The target was the TipAS antibiotic-recognition domain-containing protein from Parageobacillus caldoxylosilyticus.

Target sequence: MDYNSIINTIQVIQMKPEWVNPYLTAKERQTIRELVKQSYSKKALRKLTAKGWTEQDHNQHINQYRLFRESLTKLVKKGASPDSPEAQELAAFLMEMIHRRSQGDPDIKEGMKKIWENFNSLPEQEKPKLYTIPDNEREFIKEACIIYHKNKNR

Starting minibinder sequence: GARAAARRAYRKLLKIHYKLQLRGGSPESVREYRRILRQFYRVLQRNRGASPRRLERIYRRFDRAYERLDRRIEREADEEERRRRRRRRR

The predicted pose of the binder on its target:
């Protein structure tokens, strides 16, 4: 880590005070902040934030999530089976995204599970649109993941 | 040395930035974060090309400032959690 790296990072933060997620409104960001506080333990939040979050991390996350959502919608729309090769590849992709974000840590994984549960308990109109998955798509990926784990446990 | 001190300050800066993005903070803590960030930037600019020993002192100064801010942010989170518990018990 050197002088130029720190200066460049500070300049980026001053230009973009938040790693702006262009797909969320300010109200939606606040909703997510409340969900985070309700869902993650203090220990999990310390571990999750310990390395920080760069603009590169953010862009990678957004691009991976977008690809996941587009693939999910496409598979459901064409009537693919949750046990099809394409659906199993999507389940594996989701599991890798979860593993990367959790850093393999059980406290962070528990927080990720709870935030998803708390999110789905929100009134529909309060749910941040970016993360709102239609019921049929949600059931599809749930089933695909169940099949994926059964196959991996053999 | 200077490189190790820089790494520590940088990691704390990114950690606090992510905490504030992820769960928010009080207006006071957000303002203090922005104030320290501007100050760190200005001090580094004024000391471009400074000796490793001078830069190390600067990095340690801001590492300590970020440590104090992080402790404040965590205290605020604890107080907010206690208020949430009291409201549920009513």
């Amino acid at each position: 880590m050197d002088y130029n790296s720190i200066i460049n990072t500070i300049q980026v933060i001053q230009m973009k005070p938040e790693w702006v997620n262009p797909y969320l409104t300010a109200k939606e960001r606040q909703t997510i902040r409340e969900l985070v506080k309700q869902s993650y333990s203090k220990k999990a939040l310390r571990k999750l934030t310990a390395k920080g979050w760069t603009e590169q991390d953010h862009n990678q996350h957004i691009n991976q999530y977008r690809l996941f959502r587009e693939s999910l919608t496409k598979l459901v729309k064409k009537g693919a089976s949750p046990d099809s090769p394409e659906a199993q590849e999507l389940a594996a992709f989701l599991m890798e995204m979860i593993h990367r974000r959790s850093q393999g840590d059980p406290d962070i994984k528990e927080g990720m599970k709870k935030i998803w549960e708390n999110f789905n308990s929100l009134p529909e109109q309060e749910k941040p649109k970016l993360y709102t998955i239609p019921d049929n798509e949600r059931e599809f990926i749930k089933e695909a993941c169940i099949i994926y784990h059964k196959n991996k446990n053999r | 040395g200077a490189r190790a001190a820089a790494r520590r300050a940088y990691r704390k800066l990114l950690k606090i930035h992510y905490k504030l993005q992820l769960r928010g903070g009080s207006p006071e803590s957000v303002r203090e974060y922005r104030r320290i960030l501007r100050q760190f930037y200005r001090v580094l600019q004024r000391n471009r090309g400074a000796s490793p020993r001078r830069l190390e002192r600067i990095y340690r100064r801001f590492d300590r400032a970020y440590e104090r801010l992080d402790r404040r942010i965590e205290r605020e989170a604890d107080e907010e959690e206690r208020r949430r518990r009291r409201r549920r018990r009513r």

All structures and changes in binding described here were computed, not measured.

## Variant 1: Y10A + L13F

With Y10A + L13F, both in the binder's first helix, the design was predicted to bind better. Tyr10 had lain against target Met1, Ile6 and Thr9 and hydrogen-bonded to Thr9, whereas Ala10 kept only the Met1 contact. Leu13 had touched target Ile10, and the larger Phe13 spread across Thr9, Ile10 and Ile13. Elsewhere, binder Tyr18 gained a hydrogen bond to target Arg101, binder Leu55 reached target Tyr3, and binder Leu44 lost contact with target Ile6.

The substitutions moved aromatic bulk one turn along the helix, where it probably covered this largely nonpolar surface more effectively, although their separate contributions were unknown. This variant became the parent sequence.

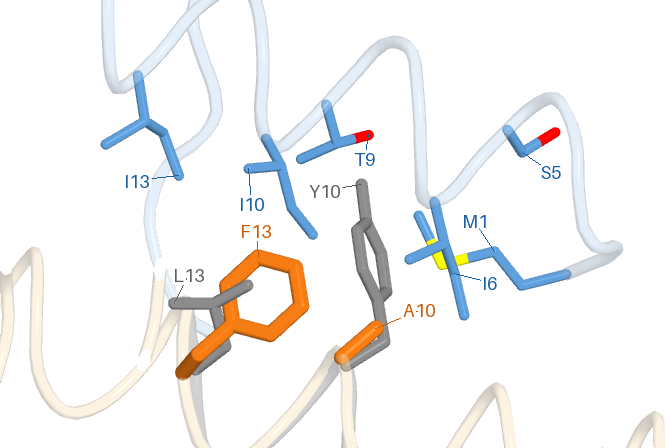
Y10A + L13F near target Met1, Ile6, Thr9, Ile10 and Ile13, with old side chains in gray, new ones in orange and target residues in blue. Throughout, dashed lines are the polar contacts of just the one model drawn; some don't hold up in repeat predictions, and the text doesn't count them.

## Variant 2: D78W + R84N

The modelled interface deteriorated sharply with D78W + R84N. In the parent sequence, these third-helix residues formed salt bridges, Asp78 with target Lys42 and Arg84 with target Glu34. Neither tryptophan nor asparagine carries a charge, so both pairings were forfeited. The variant could not be placed reliably on the target, leaving the loss of charge complementarity a plausible but unconfirmed cause. It was discarded.

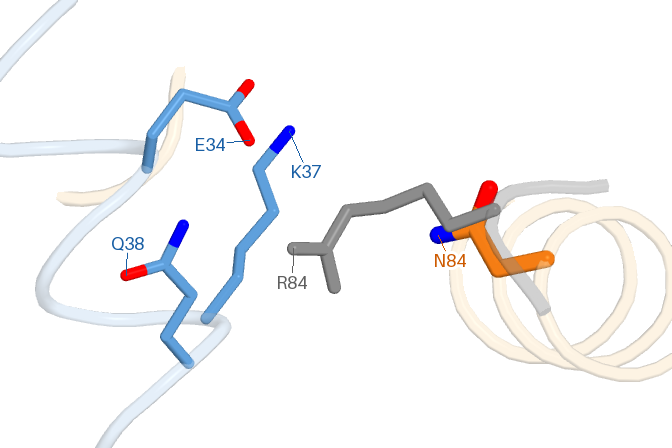
R84N near target Glu34, Lys37 and Gln38, with the variant overlaid on the parent's pose.

## Variant 3: K19I + D78A

K19I + D78A was expected to hurt binding severely and was not kept. Lys19, in the binder's first helix, had rested against target Thr49, a contact that the shorter, branched isoleucine might struggle to reproduce. Ala78 could not pair with target Lys42. No dependable binding geometry emerged. Both large and small neutral replacements for Asp78 had now accompanied steep declines, consistent with a need for its charge, though each came with another substitution.

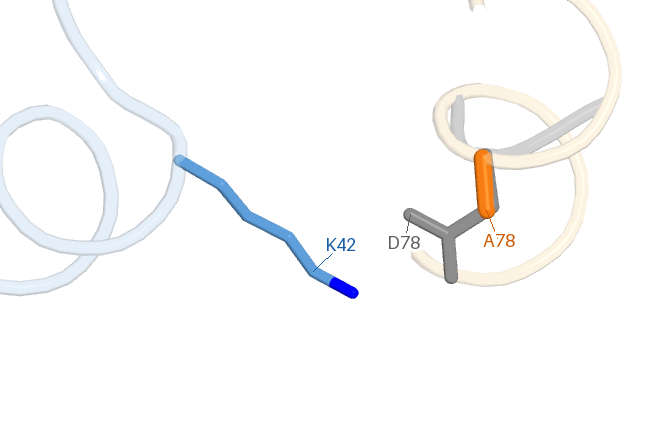
D78A beside target Lys42, with the variant superimposed on the parent's pose.

## Variant 4: K19E + R88V

The K19E + R88V variant was predicted to bind much worse. Glu19 only grazed target Thr49, and Val88, near the end of the third helix, lost the faint contact that Arg88 had made with target Gln38. Binder Tyr18 also lost its contacts with target Leu48 and Gly52, while binder Asp78 drew closer to target Lys42. Because Arg88 had been peripheral, loosening around position 19 seemed the likelier cause. Lysine's long, flexible chain may have suited that site better than either glutamate or isoleucine. The parent sequence was retained.

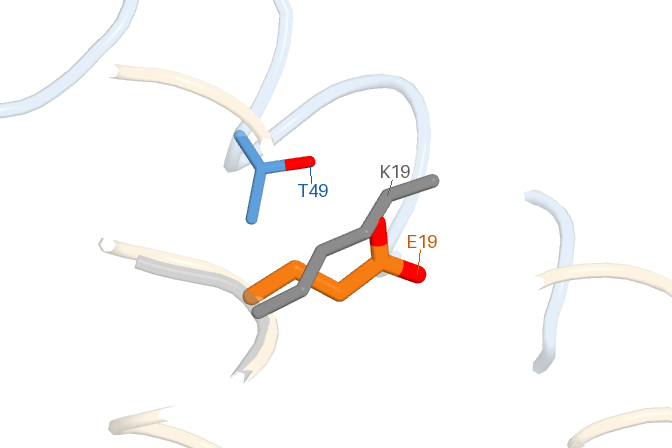
K19E beside target Thr49.

## Variant 5: L44I + R84Q

A large loss of predicted binding followed L44I + R84Q, and neither substitution was adopted. Leu44, in the binder's second helix, had nestled against target Tyr3 and Ile7 and formed a backbone hydrogen bond with Tyr3. Isoleucine is similarly hydrophobic but branches closer to the backbone, which can alter packing and is less favorable in a helix. Gln84, like Asn84 before it, lacked the charge to pair with target Glu34. The variant's placement was too uncertain to show which change mattered.

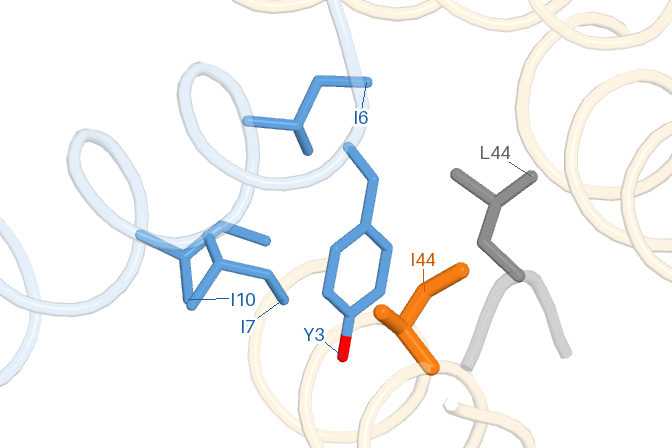
L44I among target Tyr3, Ile6, Ile7 and Ile10.

## Variant 6: L22H + R88Q

L22H + R88Q made the modelled interface far worse. Leu22, in the binder's first helix, had made hydrophobic contacts with target Val36 and Leu48, while Arg88 had merely brushed target Gln38. A flat, polar histidine is a poor chemical match for those aliphatic side chains, making position 22 the more likely source of the decline. That remained an inference, since the complex was not predicted with confidence. The variant was dropped.

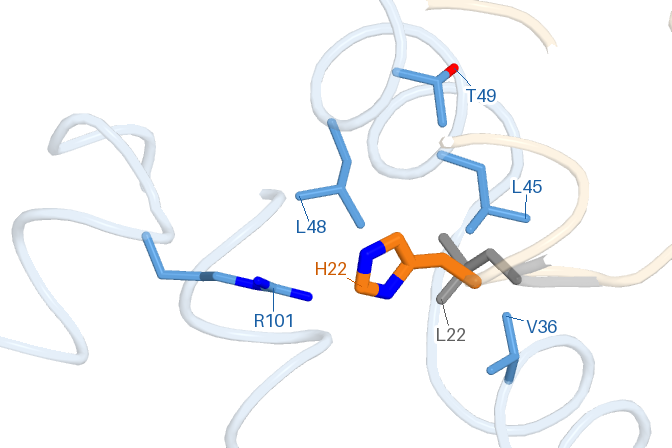
L22H near target Val36, Leu45, Leu48, Thr49 and Arg101.

## Variant 7: L14Q + Y18Q

The first-helix pair L14Q + Y18Q was expected to hurt greatly. Binder Leu14 had touched target Thr54. Binder Tyr18 had lain against target Leu48, Thr49, Gly52 and Trp53, at a junction of helix and loop, and hydrogen-bonded to Arg101. Glutamine can form hydrogen bonds but offers neither a broad ring nor leucine's nonpolar tip, so the pair probably removed too much packing surface. No reliable arrangement of the two proteins was found, and the parent sequence stayed unchanged.

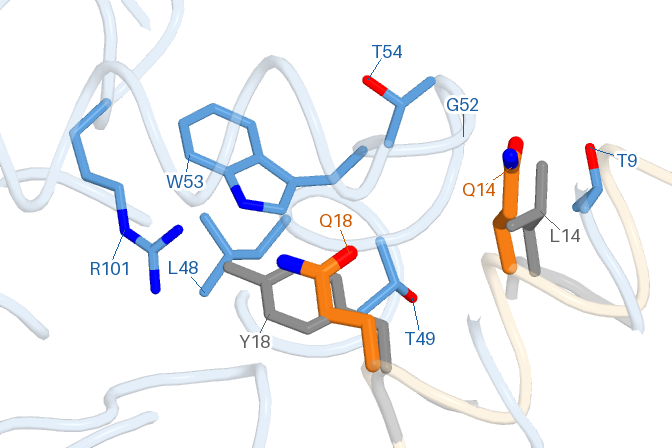
L14Q + Y18Q near target Thr9, Leu48, Thr49, Gly52, Trp53, Thr54 and Arg101.

## Variant 8: R3H + L44V

With R3H + L44V, the design was predicted to bind far worse and was set aside. Arg3, at the start of the binder's first helix, had made only marginal contact with target Met1, whereas Leu44 had been seated against target Tyr3 and Ile7. Valine shares isoleucine's branching near the backbone and is smaller still. Although this variant also lacked a trustworthy binding geometry, the two results at position 44 suggested that leucine's shape mattered as well as its hydrophobicity.

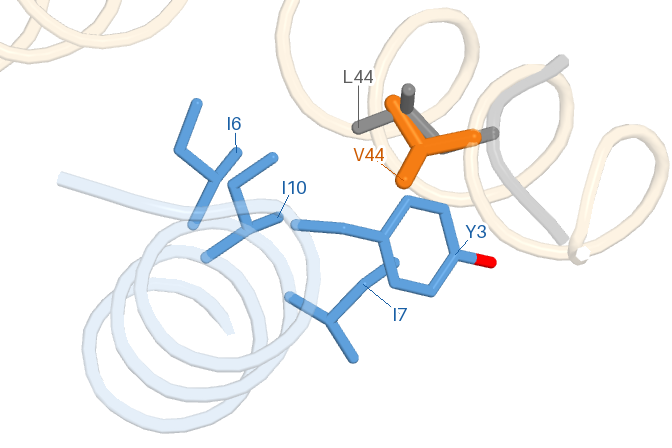
L44V near target Tyr3, Ile6, Ile7 and Ile10, with the variant overlaid on the parent's pose.

## Variant 9: R23V + E81Y

The modelled interface improved with R23V + E81Y. In the binder's first helix, Val23 preserved the contact that Arg23 had made with target Lys37. In the third helix, neither Glu81 nor Tyr81 touched the target consistently. Further away, binder Arg3 and Ala6 settled against target Met1, and binder Ala10 against target Ile6.

Valine could meet the aliphatic part of Lys37 without placing a positive charge beside it, which may have helped. The contacts did not reveal a role for Tyr81. Both substitutions were carried into the new parent sequence.

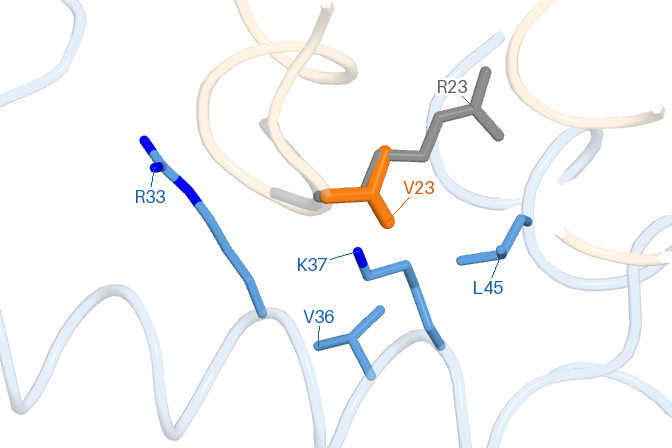
R23V near target Arg33, Val36, Lys37 and Leu45.

## Variant 10: L14W + R48T

L14W + R48T was predicted to weaken binding substantially. Binder Leu14 had contacted target Thr9 and Thr54, and Trp14 extended this to Ile13, Trp19 and Trp53. In the loop after the binder's second helix, Thr48 hydrogen-bonded to target Tyr3, where Arg48 had made a packing contact. However, binder Ala10 and Phe13 both lost target Ile6, and binder Lys15 lost target Thr49. The large indole may have gained its own contacts by displacing the first helix, though an effect of Thr48 could not be excluded. The variant was not kept.

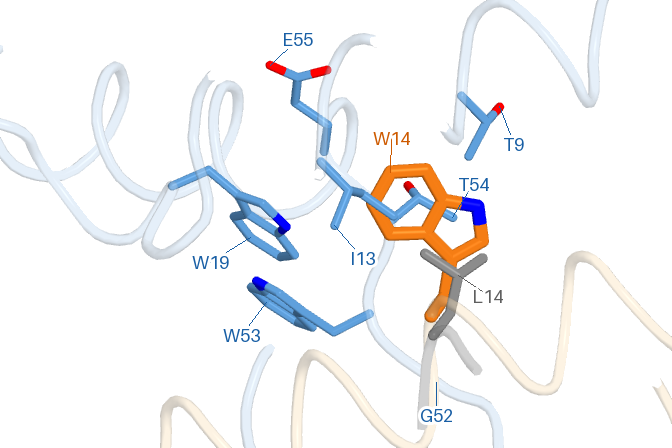
L14W among target Thr9, Ile13, Trp19, Gly52, Trp53, Thr54 and Glu55.

## Variant 11: L14F + E80H

The modelled interface deteriorated markedly with L14F + E80H, so the parent sequence stood. Binder Phe14 kept target Thr9 and Thr54 and added Met1. In the third helix, His80 touched target Lys37 but lacked Glu80's salt bridge to it, and removing the like-charge approach to target Glu34 evidently did not compensate. Binder Leu37 gained target Gln14, and binder Tyr81 hydrogen-bonded to the backbone of target Tyr40. Meanwhile, binder Arg3 and Ala6 lost target Met1, and binder Phe13 again lost target Ile6.

That recurring loss suggested that a ring at position 14 disturbed its neighbors. Together with the glutamine result, it pointed toward a medium-sized nonpolar residue.

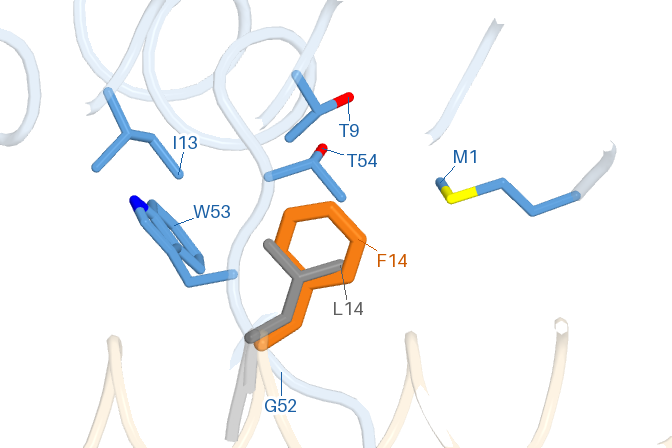
L14F near target Met1, Thr9, Ile13, Gly52, Trp53 and Thr54.

## Variant 12: A10L + L22A

A10L + L22A was expected to hurt considerably and was discarded. Binder Ala10 had fitted against target Met1 and Ile6, and binder Leu22 against target Leu48. Leucine at position 10 may have crowded the region shared with binder Phe13, although the larger tyrosine had been accommodated before Phe13 was introduced. Ala22 was probably too short to fill its site, which, like the histidine result, suggested a need for aliphatic bulk. The predicted placement was too doubtful to check either explanation.

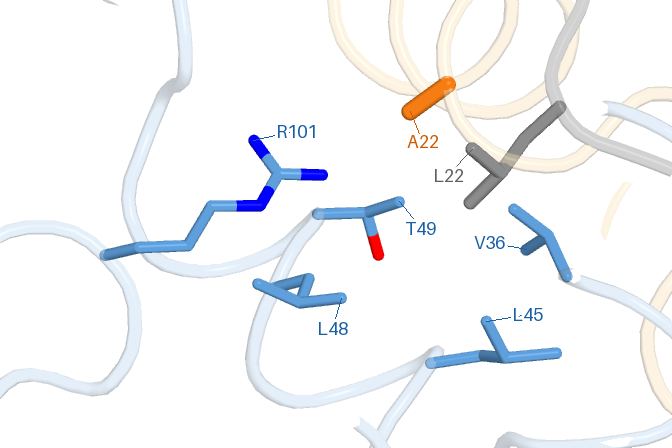
L22A near target Val36, Leu45, Leu48, Thr49 and Arg101.

## Variant 13: R34V + E80I

Predicted binding fell steeply with R34V + E80I. Arg34, in the binder's second helix, had lain against target Trp19, but the short Val34 made no stable target contact. Ile80 only skimmed target Lys37 and could not form the salt bridge. Binder Tyr81 gained a hydrogen bond to the backbone of target Tyr40, while binder Arg3 and Ala6 lost target Met1 and binder Ala10 lost target Ile6. As with His80, losing the charge pairing offered a plausible explanation, here compounded by the loss of arginine's reach. Neither substitution was retained.

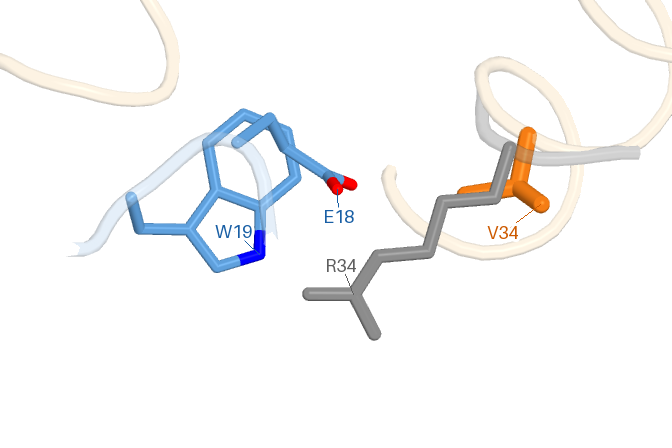
R34V beside target Glu18 and Trp19.

## Variant 14: R3E + K15Y

The R3E + K15Y variant was predicted to bind much worse and was dropped. In the binder's first helix, Arg3 had contacted target Met1, and Lys15 had stretched across target Thr49 and Ala50. Both long, flexible, positive side chains were replaced, one by an acid and the other by a rigid ring that may have fitted poorly. With no credible model of the complex, the cause remained unresolved.

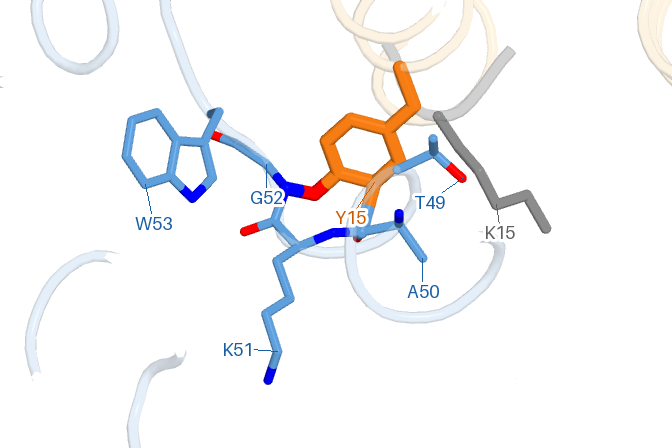
K15Y near target Thr49, Ala50, Lys51, Gly52 and Trp53.

## Variant 15: H17N + A77I

H17N + A77I was expected to help, and both substitutions were kept. In the binder's first helix, His17 had contacted target Glu18 and Trp19, whereas Asn17 only lightly touched Ile13 and Trp19. In the third helix, Ala77 had made no lasting target contact, but Ile77 reached target Leu45. Binder Tyr81 also met target Ser41 and hydrogen-bonded to the backbone of Tyr40. Binder Leu14 lost target Thr54, and binder Leu20 and Gln21 lost target Trp19.

The added hydrophobic contact and closer engagement of the third helix probably outweighed these losses, although neither substitution was tested alone.

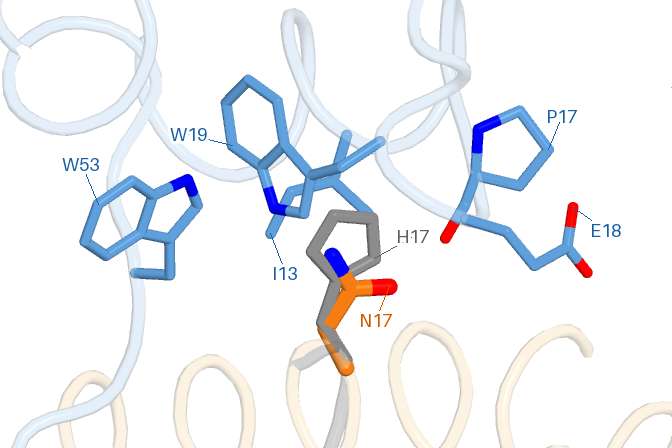
H17N near target Ile13, Pro17, Glu18, Trp19 and Trp53.

## Final design and target preferences

The best design combined Y10A + L13F + H17N + R23V + A77I + E81Y. It was predicted to bind far better than the starting design, with a confidently modelled interface.

Final sequence: GARAAARRAARKFLKINYKLQLVGGSPESVREYRRILRQFYRVLQRNRGASPRRLERIYRRFDRAYERLDRRIEREIDEEYRRRRRRRRR

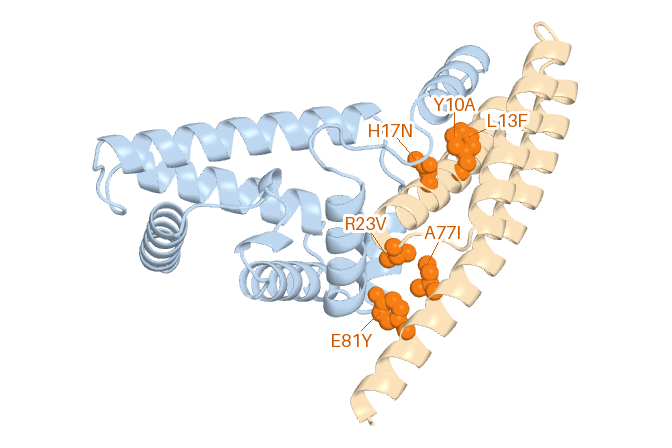
The final complex, with the target in pale blue, the binder in pale orange and side chains differing from the start as orange spheres.

Because substitutions always came in pairs, preferences at single positions were inferred. Along the target's N-terminal stretch, the predictions favored a small residue at binder position 10 beside an aromatic at 13, covering target Met1, Ile6, Thr9, Ile10 and Ile13. They also favored leucine at binder positions 14 and 44. Binder Leu37, Phe40, Tyr41, Leu55 and Tyr59 completed this largely hydrophobic face but were never varied.

Around target Val36, Leu45 and Leu48, the predictions favored aliphatic side chains at binder positions 22, 23 and 77. Next to these, they favored a ring able to hydrogen-bond, Tyr18, with flexible lysines at 15 and 19. Charged binder residues matched the polar surface, with Arg34 paired to target Glu18, Glu74 to Arg46, Asp78 to Lys42, Glu80 to Lys37 and Arg84 to Glu34. Binder Tyr81 added a hydrogen bond to the target backbone.

The predictions disfavored variants that neutralized binder positions 34, 78, 80 or 84, placed polar or aromatic residues at 14, replaced Tyr18 with glutamine, made position 22 small or polar, or introduced branching near the backbone at 44. Extra contacts from one large side chain did not ensure better predicted binding when its neighbors lost theirs.